# Minibinder design against a ComF family protein

The target was a ComF family protein from Phenylobacterium, possibly a single domain of it.

Target sequence: MRLQYGRHQGRTAETLLLRAPDYALWVMGHQPDGRLAQYFRELAAAFDARPLQCDCQACGAPATRAAALPERSELYFFCDACALYPDAPPLGTAQDLRTLKDLADHVERTARRRAVARLRALVRRMAQAKGLPRRITEPVAEAFFAGEVA

Starting binder sequence: QSEEELEDEFNRLMERLFREFLKEARKLRRKMSGEEFHREFREMWRELAAFFKRLEEEFEALLRRRRQ

Predicted starting complex, target first:
Amino acid sequence: MRLQYGRHQGRTAETLLLRAPDYALWVMGHQPDGRLAQYFRELAAAFDARPLQCDCQACGAPATRAAALPERSELYFFCDACALYPDAPPLGTAQDLRTLKDLADHVERTARRRAVARLRALVRRMAQAKGLPRRITEPVAEAFFAGEVA
Amino acid sequence: QSEEELEDEFNRLMERLFREFLKEARKLRRKMSGEEFHREFREMWRELAAFFKRLEEEFEALLRRRRQ
Repeated sequence: MRLQYGRHQGRTAETLLLRAPDYALWVMGHQPDGRLAQYFRELAAAFDARPLQCDCQACGAPATRAAALPERSELYFFCDACALYPDAPPLGTAQDLRTLKDLADHVERTARRRAVARLRALVRRMAQAKGLPRRITEPVAEAFFAGEVA
Repeated sequence: QSEEELEDEFNRLMERLFREFLKEARKLRRKMSGEEFHREFREMWRELAAFFKRLEEEFEALLRRRRQ
């Protein structure tokens, strides 16, 4: 779906979900009954359903979730067995980050500054862990949501 | 040095320690079976969490003293 007006006119919703998740989340929250918001929810569900394609940073088994430290833009990936145990998590880390909303909620709870830039960085890190390249172009984003990017 | 700068330095230190923790976990994984590893890793997590909590408490105390 290509946007017909606004500051993101001429860009696809697929690209915006991956590169400007702050805008996508804003539309979903403030215009929930609109066609664009419904499409962003579908894209977010598709993004969340795509499995991680990376290894657990502790043991090397396939990863299933991410963790983030407060005020940091990096993600750390873990399998179910190595996942942050409830009785042992370091800190105020978000420890079971699986979805776009989980990333947004973590940023909302922990970011003092530069929340938009942090959310964008975390979503990019998760997209990379799902097999996307470092540079997310419009064709790459569209192929990802069409199920063509491995 | 501002409190913001001190907080940034502290958060960078915490992240560096966390990365070293993961590096040590990977070394341990090579020496143990999966079941043995996960038991040890759970204990390592517990120790790290307790250590980070103490570091955070010390850092907060430093900031309070500096404000006085």

All structures and effects on binding were computed from predictions of the interface, and none was measured.

## Candidate 1

The binder's methionine 14 was changed to glutamate, phenylalanine 18 to valine and arginine 46 to histidine. On the target, Met14 had grazed Leu69 and Leu91, Phe18 had rested against Leu69, Tyr76 and Phe78, and Arg46 had touched Ala88 and formed a salt bridge with Asp87.

Given these changes, the binder was predicted to bind far worse, and the starting design remained the parent sequence. In a shifted pose, Glu14 paired with target Arg72, Val18 reached only Tyr76, and His46 met Tyr85 and Pro90. Losing the aromatic ring plausibly left a hydrophobic patch poorly covered, though no change was isolated.

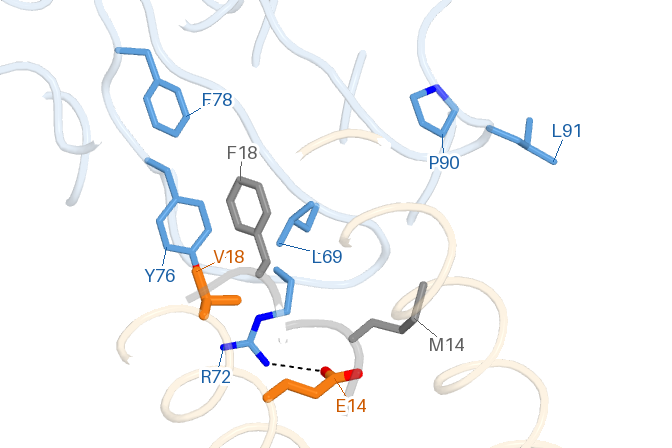
Phenylalanine 18 to valine and methionine 14 to glutamate (old side chains gray, new orange), with target Leu69, Arg72, Tyr76 and Phe78 in blue. Here and below, any dashes link polar atoms that lie close in one sampled model; the text follows the consensus of the predictions, so the two can differ.

## Candidate 2

This candidate changed arginine 46 to phenylalanine, leucine 48 to phenylalanine and alanine 49 to isoleucine. Arg46 had paired with target Asp87, both it and Ala49 had touched target Ala88, and Leu48 had made no consistent contact.

The combination was predicted to destabilize the complex and was dropped. Phe46 kept only target Ala88, Ile49 met Pro89, and Phe48 found no partner. Extra bulk may have disturbed the fit, since binder Glu15 also lost its hold on target Tyr76.

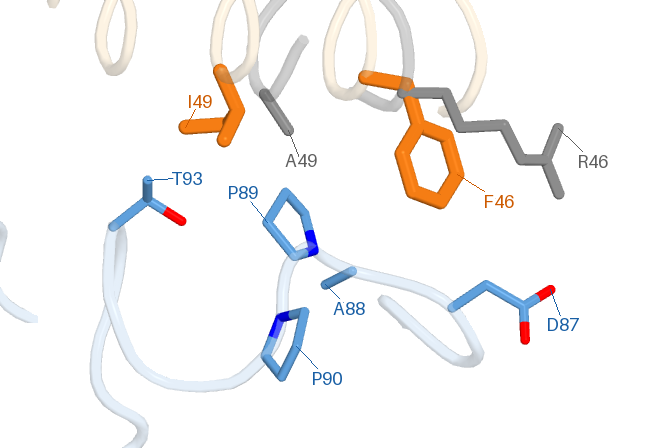
Arginine 46 to phenylalanine and alanine 49 to isoleucine, with target Asp87, Ala88 and Pro89.

## Candidate 3

The only change was alanine 49 to methionine, where the alanine had sat against target Ala88.

Predicted affinity was similar to that of the parent sequence, which was retained. Met49 reached target Leu69 and Leu91, but binder Phe52 lost Leu91 and binder Arg46 lost its salt bridge. These gains and losses may have cancelled.

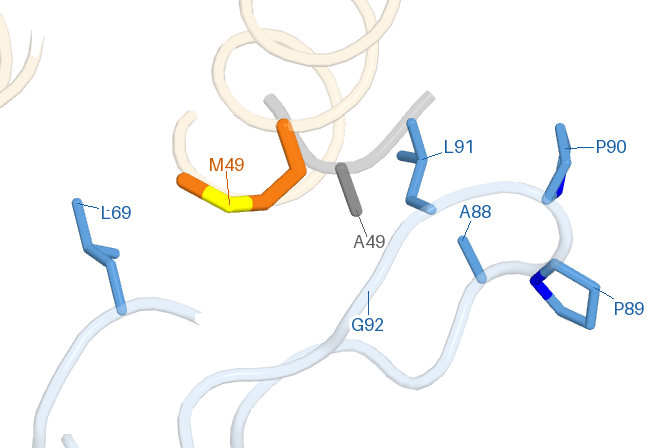
Alanine 49 to methionine, with target Leu69, Ala88 and Leu91.

## Candidate 4

The changes were methionine 14 to tryptophan, alanine 25 to methionine and arginine 46 to phenylalanine. On the target, Met14 had brushed Leu69 and Leu91, Ala25 had touched Ala58, and Arg46 had engaged Asp87 and Ala88.

With these in place, the modelled binder engaged the target about as well as the parent sequence, which stayed. Trp14 lay against target Leu69 and Arg72, Met25 kept Ala58, and Phe46 had no lasting contact. New packing may have offset lost salt bridges, including binder Glu15 to target Arg72.

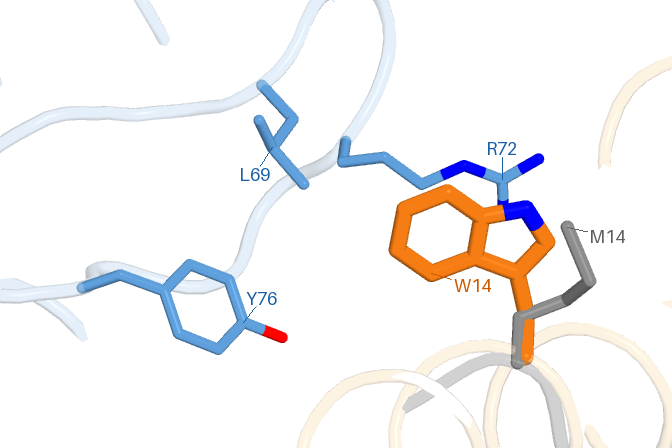
Methionine 14 to tryptophan, with target Leu69, Arg72 and Tyr76 and the old binder overlaid on the new pose.

## Candidate 5

In the binder's second helix, histidine 38 was changed to proline. The histidine had leaned on target Ala81 and Cys82.

Given proline here, the binder was expected to bind far worse, and the change was discarded. Pro38 touched only Ala81. Proline lacks the backbone amide hydrogen used in helical hydrogen bonds, so it probably strained the helix as well as covering less of the target.

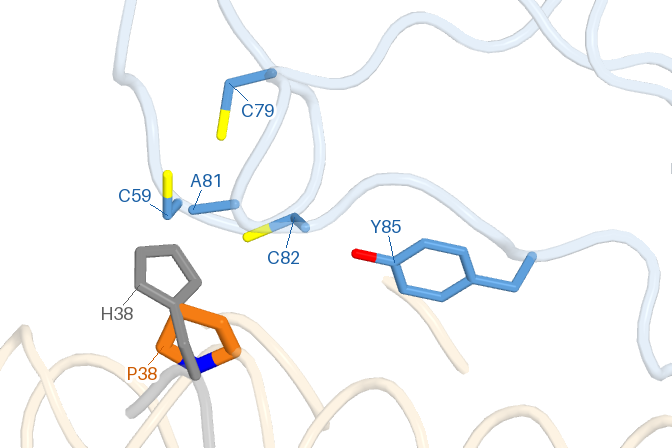
Histidine 38 to proline, with target Ala81 and Cys82.

## Candidate 6

This candidate changed phenylalanine 37 to leucine. The ring had covered target Ala58, Cys59 and Cys82.

The change was predicted to destabilize the complex severely and was not kept. The binder could not be placed reliably, so its new contacts were unknown. These small target residues may need a broad, flat ring to span them.

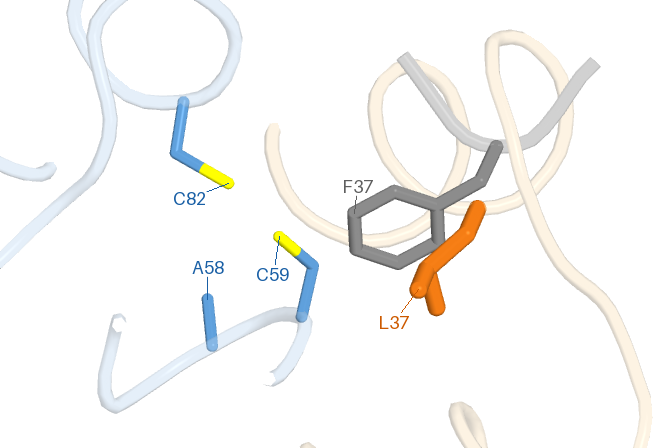
Phenylalanine 37 to leucine, with target Ala58, Cys59 and Cys82.

## Candidate 7

In the binder's first helix, glutamate 15 was changed to aspartate. Glu15 had lain against target Leu69, Arg72 and Tyr76, with a salt bridge to the arginine and a hydrogen bond to the tyrosine.

Computed affinity was about the same, and the parent sequence stood. The shorter Asp15 lost the salt bridge but touched target Glu74 and kept the hydrogen bond, suggesting that this salt bridge was dispensable.

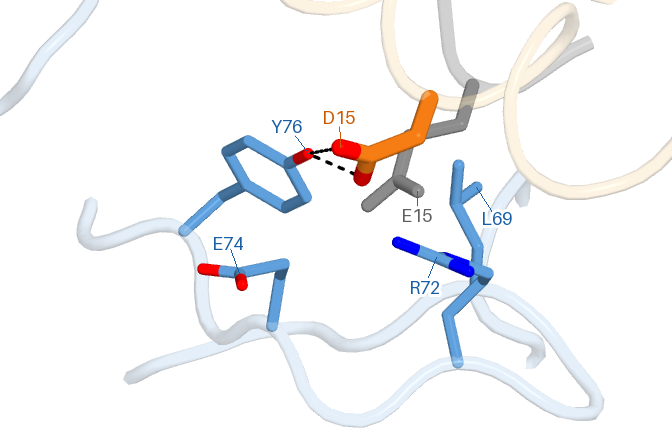
Glutamate 15 to aspartate, with target Arg72, Glu74 and Tyr76.

## Candidate 8

The changes were asparagine 11 to phenylalanine, glutamate 15 to glutamine and arginine 29 to lysine. On the target, Asn11 had skimmed Pro70, Glu71 and Arg72, Glu15 had engaged Leu69, Arg72 and Tyr76, and Arg29 had touched Cys59.

With all three in place, the target was predicted to be engaged better, and this became the parent sequence. Phe11 settled onto the loop that asparagine had only skimmed, Gln15 hydrogen-bonded to target Arg72, and Lys29 kept Cys59. Binder Asp8 also gained a salt bridge to Arg72. Fuller coverage of the loop was a plausible cause, but the changes were not tested separately.

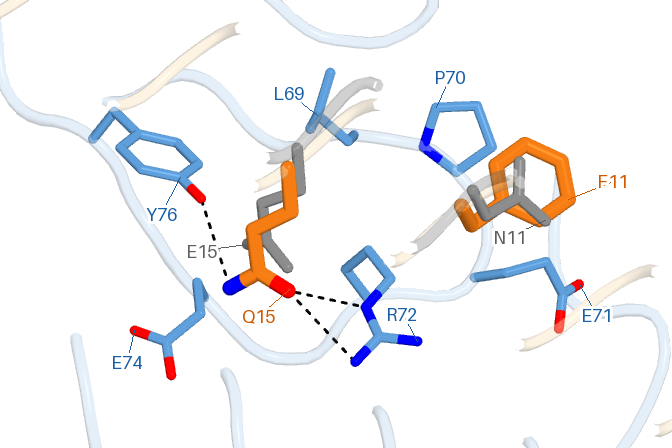
Glutamate 15 to glutamine and asparagine 11 to phenylalanine, with target Pro70, Glu71, Arg72 and Tyr76.

## Candidate 9

Near the binder's C-terminus, leucine 63 was changed to valine. The leucine had made no sustained target contact.

Given valine, the binder was expected to bind no differently, and the change was not adopted. Val63 also stayed off the target, which probably explained the tolerance, although binder Glu60 lost a salt bridge to target Arg112.

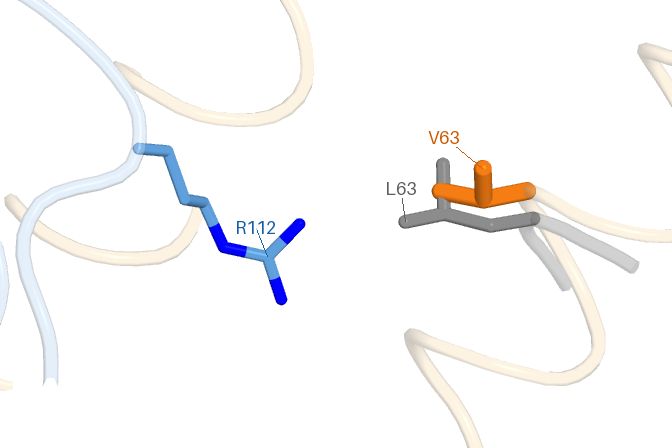
Leucine 63 to valine, with target Arg112.

## Candidate 10

This candidate changed arginine 19 to glutamate. In the parent sequence, Arg19 had only grazed target Glu74 and Tyr76.

The change was predicted to stabilize the complex and was carried into the parent sequence. Glu19 pressed against Tyr76 and hydrogen-bonded to it, while binder Gln15 and Phe18 gained target Leu69 and binder Trp45 gained target Phe78. A carboxylate is a good acceptor for a tyrosine hydroxyl, and this bond may have helped seat the first helix.

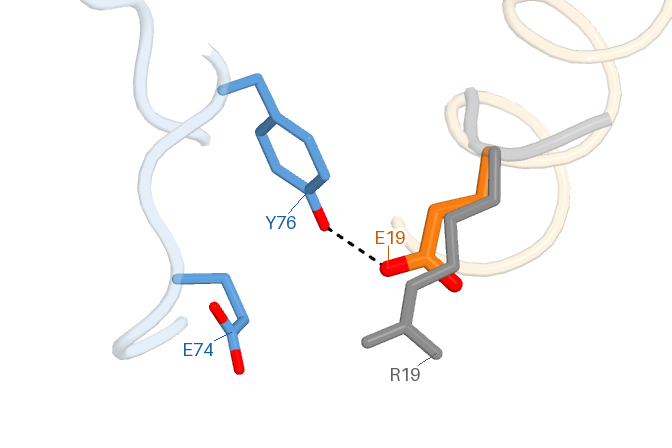
Arginine 19 to glutamate, with target Glu74 and Tyr76.

## Candidate 11

The changes were arginine 12 to aspartate, methionine 14 to glutamine and arginine 66 to methionine. Arg12 had sat near the similarly charged target Arg72, Met14 had rested on target Leu91, and Arg66 had lacked a regular partner.

Predicted affinity roughly matched the parent sequence, so none was kept. Asp12 only brushed Arg72, Gln14 grazed target Leu69, Pro70 and Leu91, and Met66 remained unengaged. Relief of repulsion may have balanced looser packing, or neither mattered much.

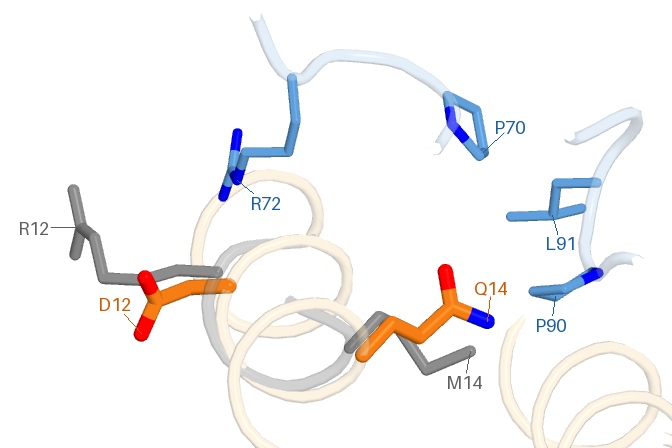
Methionine 14 to glutamine and arginine 12 to aspartate, with target Pro70, Arg72 and Leu91.

## Candidate 12

The single change was glutamate 19 to lysine. Glu19 had touched and hydrogen-bonded to target Tyr76.

With lysine in place, the modelled binder engaged the target worse than the parent sequence, so glutamate stayed. Lys19 still touched Tyr76 and gained a salt bridge to target Glu74, but the hydrogen bond disappeared. Together with the arginine result, this suggested that an acceptor for Tyr76 was worth more here than a positive charge near Glu74.

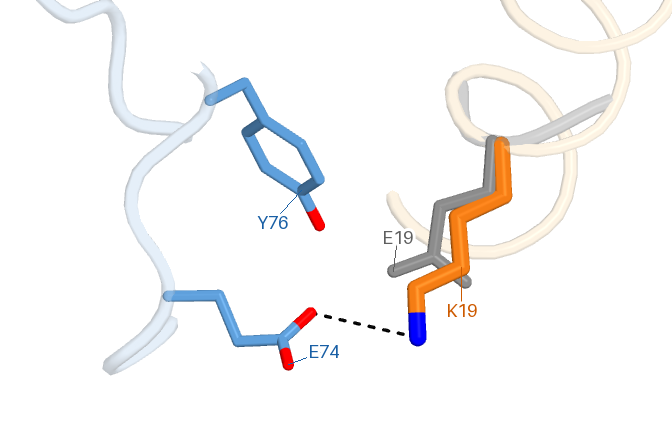
Glutamate 19 to lysine, with target Glu74 and Tyr76.

## Candidate 13

This candidate changed phenylalanine 18 to glycine, arginine 26 to phenylalanine and tryptophan 45 to glutamine. On the target, Phe18 had covered Leu69, Tyr76 and Phe78, Arg26 had hydrogen-bonded to the Gln57 backbone, and Trp45 had contacted Phe78, Tyr85 and Gln95.

Given these changes, the binder was predicted to bind far worse, and they were dropped. It took a different pose, with Phe26 on target Ala58 and Phe78, while Gly18 and Gln45 made only glancing contacts. Removing two aromatics probably hollowed out the interface, and glycine may have loosened the helix, but the effects could not be separated.

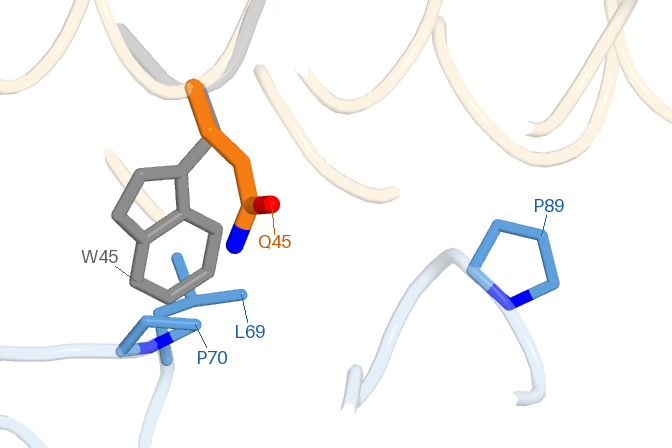
Tryptophan 45 to glutamine, with target Leu69, Pro70 and Pro89 and the old binder overlaid on the new pose.

## Candidate 14

The changes were glutamate 3 to methionine, glutamate 4 to asparagine and phenylalanine 37 to methionine. Glu3 had made no lasting contact, Glu4 had formed salt bridges with target Arg113 and Arg114, and Phe37 had covered target Ala58 and Cys59.

The set was predicted to destabilize the complex greatly and was rejected. Asn4 touched and hydrogen-bonded to Arg113, while neither methionine held the target. Given the earlier leucine result, losing the Phe37 ring was a likely contributor, though the lost salt bridges may also have mattered.

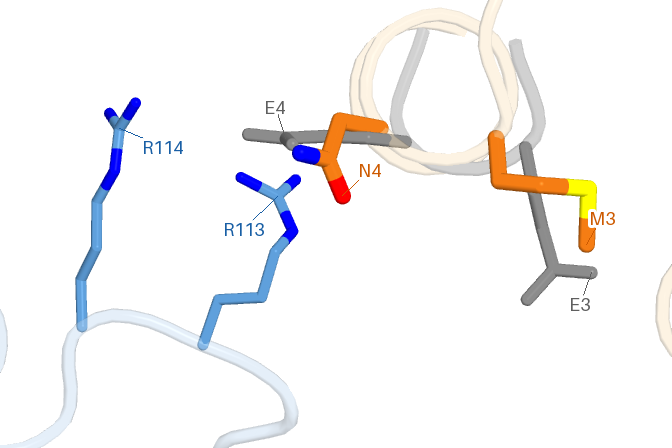
Glutamate 4 to asparagine and glutamate 3 to methionine, with target Arg113 and Arg114.

## Candidate 15

In the binder's second helix, phenylalanine 41 was changed to tyrosine. Phe41 had rested on target Ala58 and Cys82.

Computed affinity was similar, and the parent sequence was retained. Tyr41 kept both contacts, added target Tyr85 and hydrogen-bonded to the Cys82 backbone. Binder Phe37 lost Ala58 and binder Trp45 lost target Phe78, perhaps offsetting the gain.

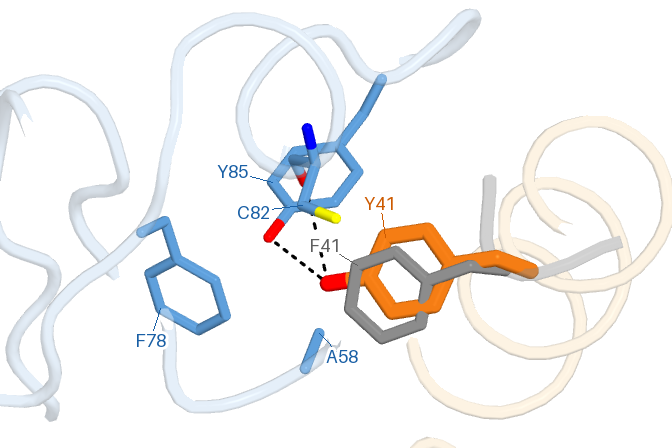
Phenylalanine 41 to tyrosine, with target Ala58, Phe78, Cys82 and Tyr85.

## Candidate 16

This candidate changed glutamate 4 to arginine, reversing a charge that had paired with target Arg113 and Arg114.

With arginine in place, the target was predicted to be engaged about as well as by the parent sequence, which stayed. Arg4 still touched Arg113 despite lying near both positive charges. Salt bridges at this end of the helix probably contributed little.

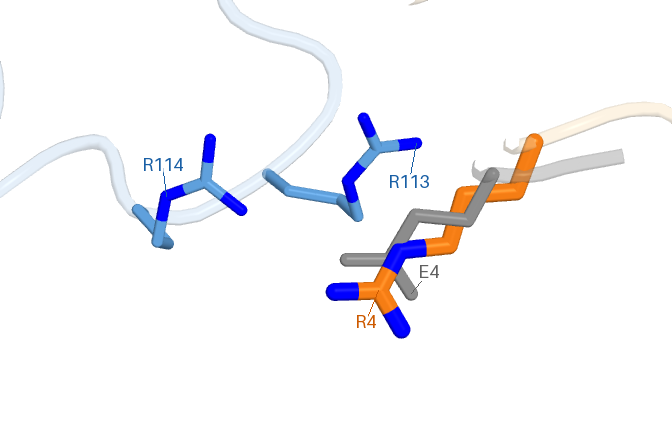
Glutamate 4 to arginine, with target Arg113 and Arg114.

## Candidate 17

The change of methionine 14 to glutamine was made alone. Met14 had lain against target Leu91.

Given glutamine, the binder was expected to bind no differently, and methionine was kept. Gln14 only skimmed target Leu69 and Pro70, suggesting that this position's contact with Leu91 was not essential.

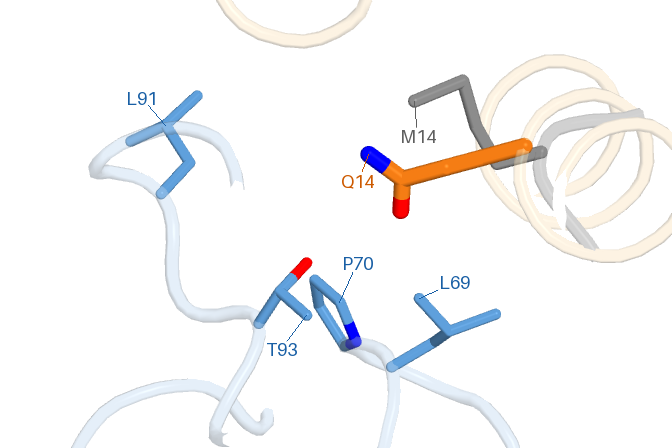
Methionine 14 to glutamine, with target Leu69, Pro70 and Leu91.

## What the predictions favored

The best design was candidate 10, which carried asparagine 11 to phenylalanine, glutamate 15 to glutamine, arginine 19 to glutamate and arginine 29 to lysine.

Final binder sequence: QSEEELEDEFFRLMQRLFEEFLKEARKLKRKMSGEEFHREFREMWRELAAFFKRLEEEFEALLRRRRQ

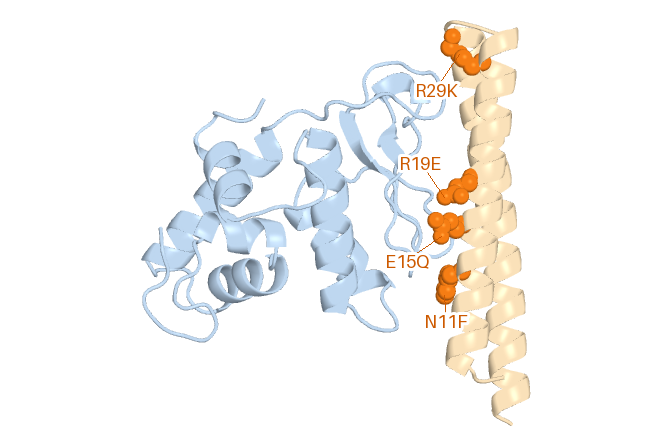
The whole final complex, with the target pale blue, the binder pale orange and side chains that differ from the start as orange spheres.

The predictions most clearly favored phenylalanine at binder position 37, over target Ala58 and Cys59, and glutamate at 19, hydrogen-bonded to target Tyr76. Grouped changes gave less direct support for large aromatics at 18 and 45, around target Phe78, and for Phe11 on the target's Pro70 to Arg72 loop in combination with binder Gln15 and Lys29.

Binder positions 4, 14, 15, 41, 49 and 63 each tolerated a single substitution without predicted benefit, even when it added contacts. The predictions argued against proline at 38, aliphatic replacements at 37, a positive charge at 19, and combinations that stripped the rings from 18 or 45.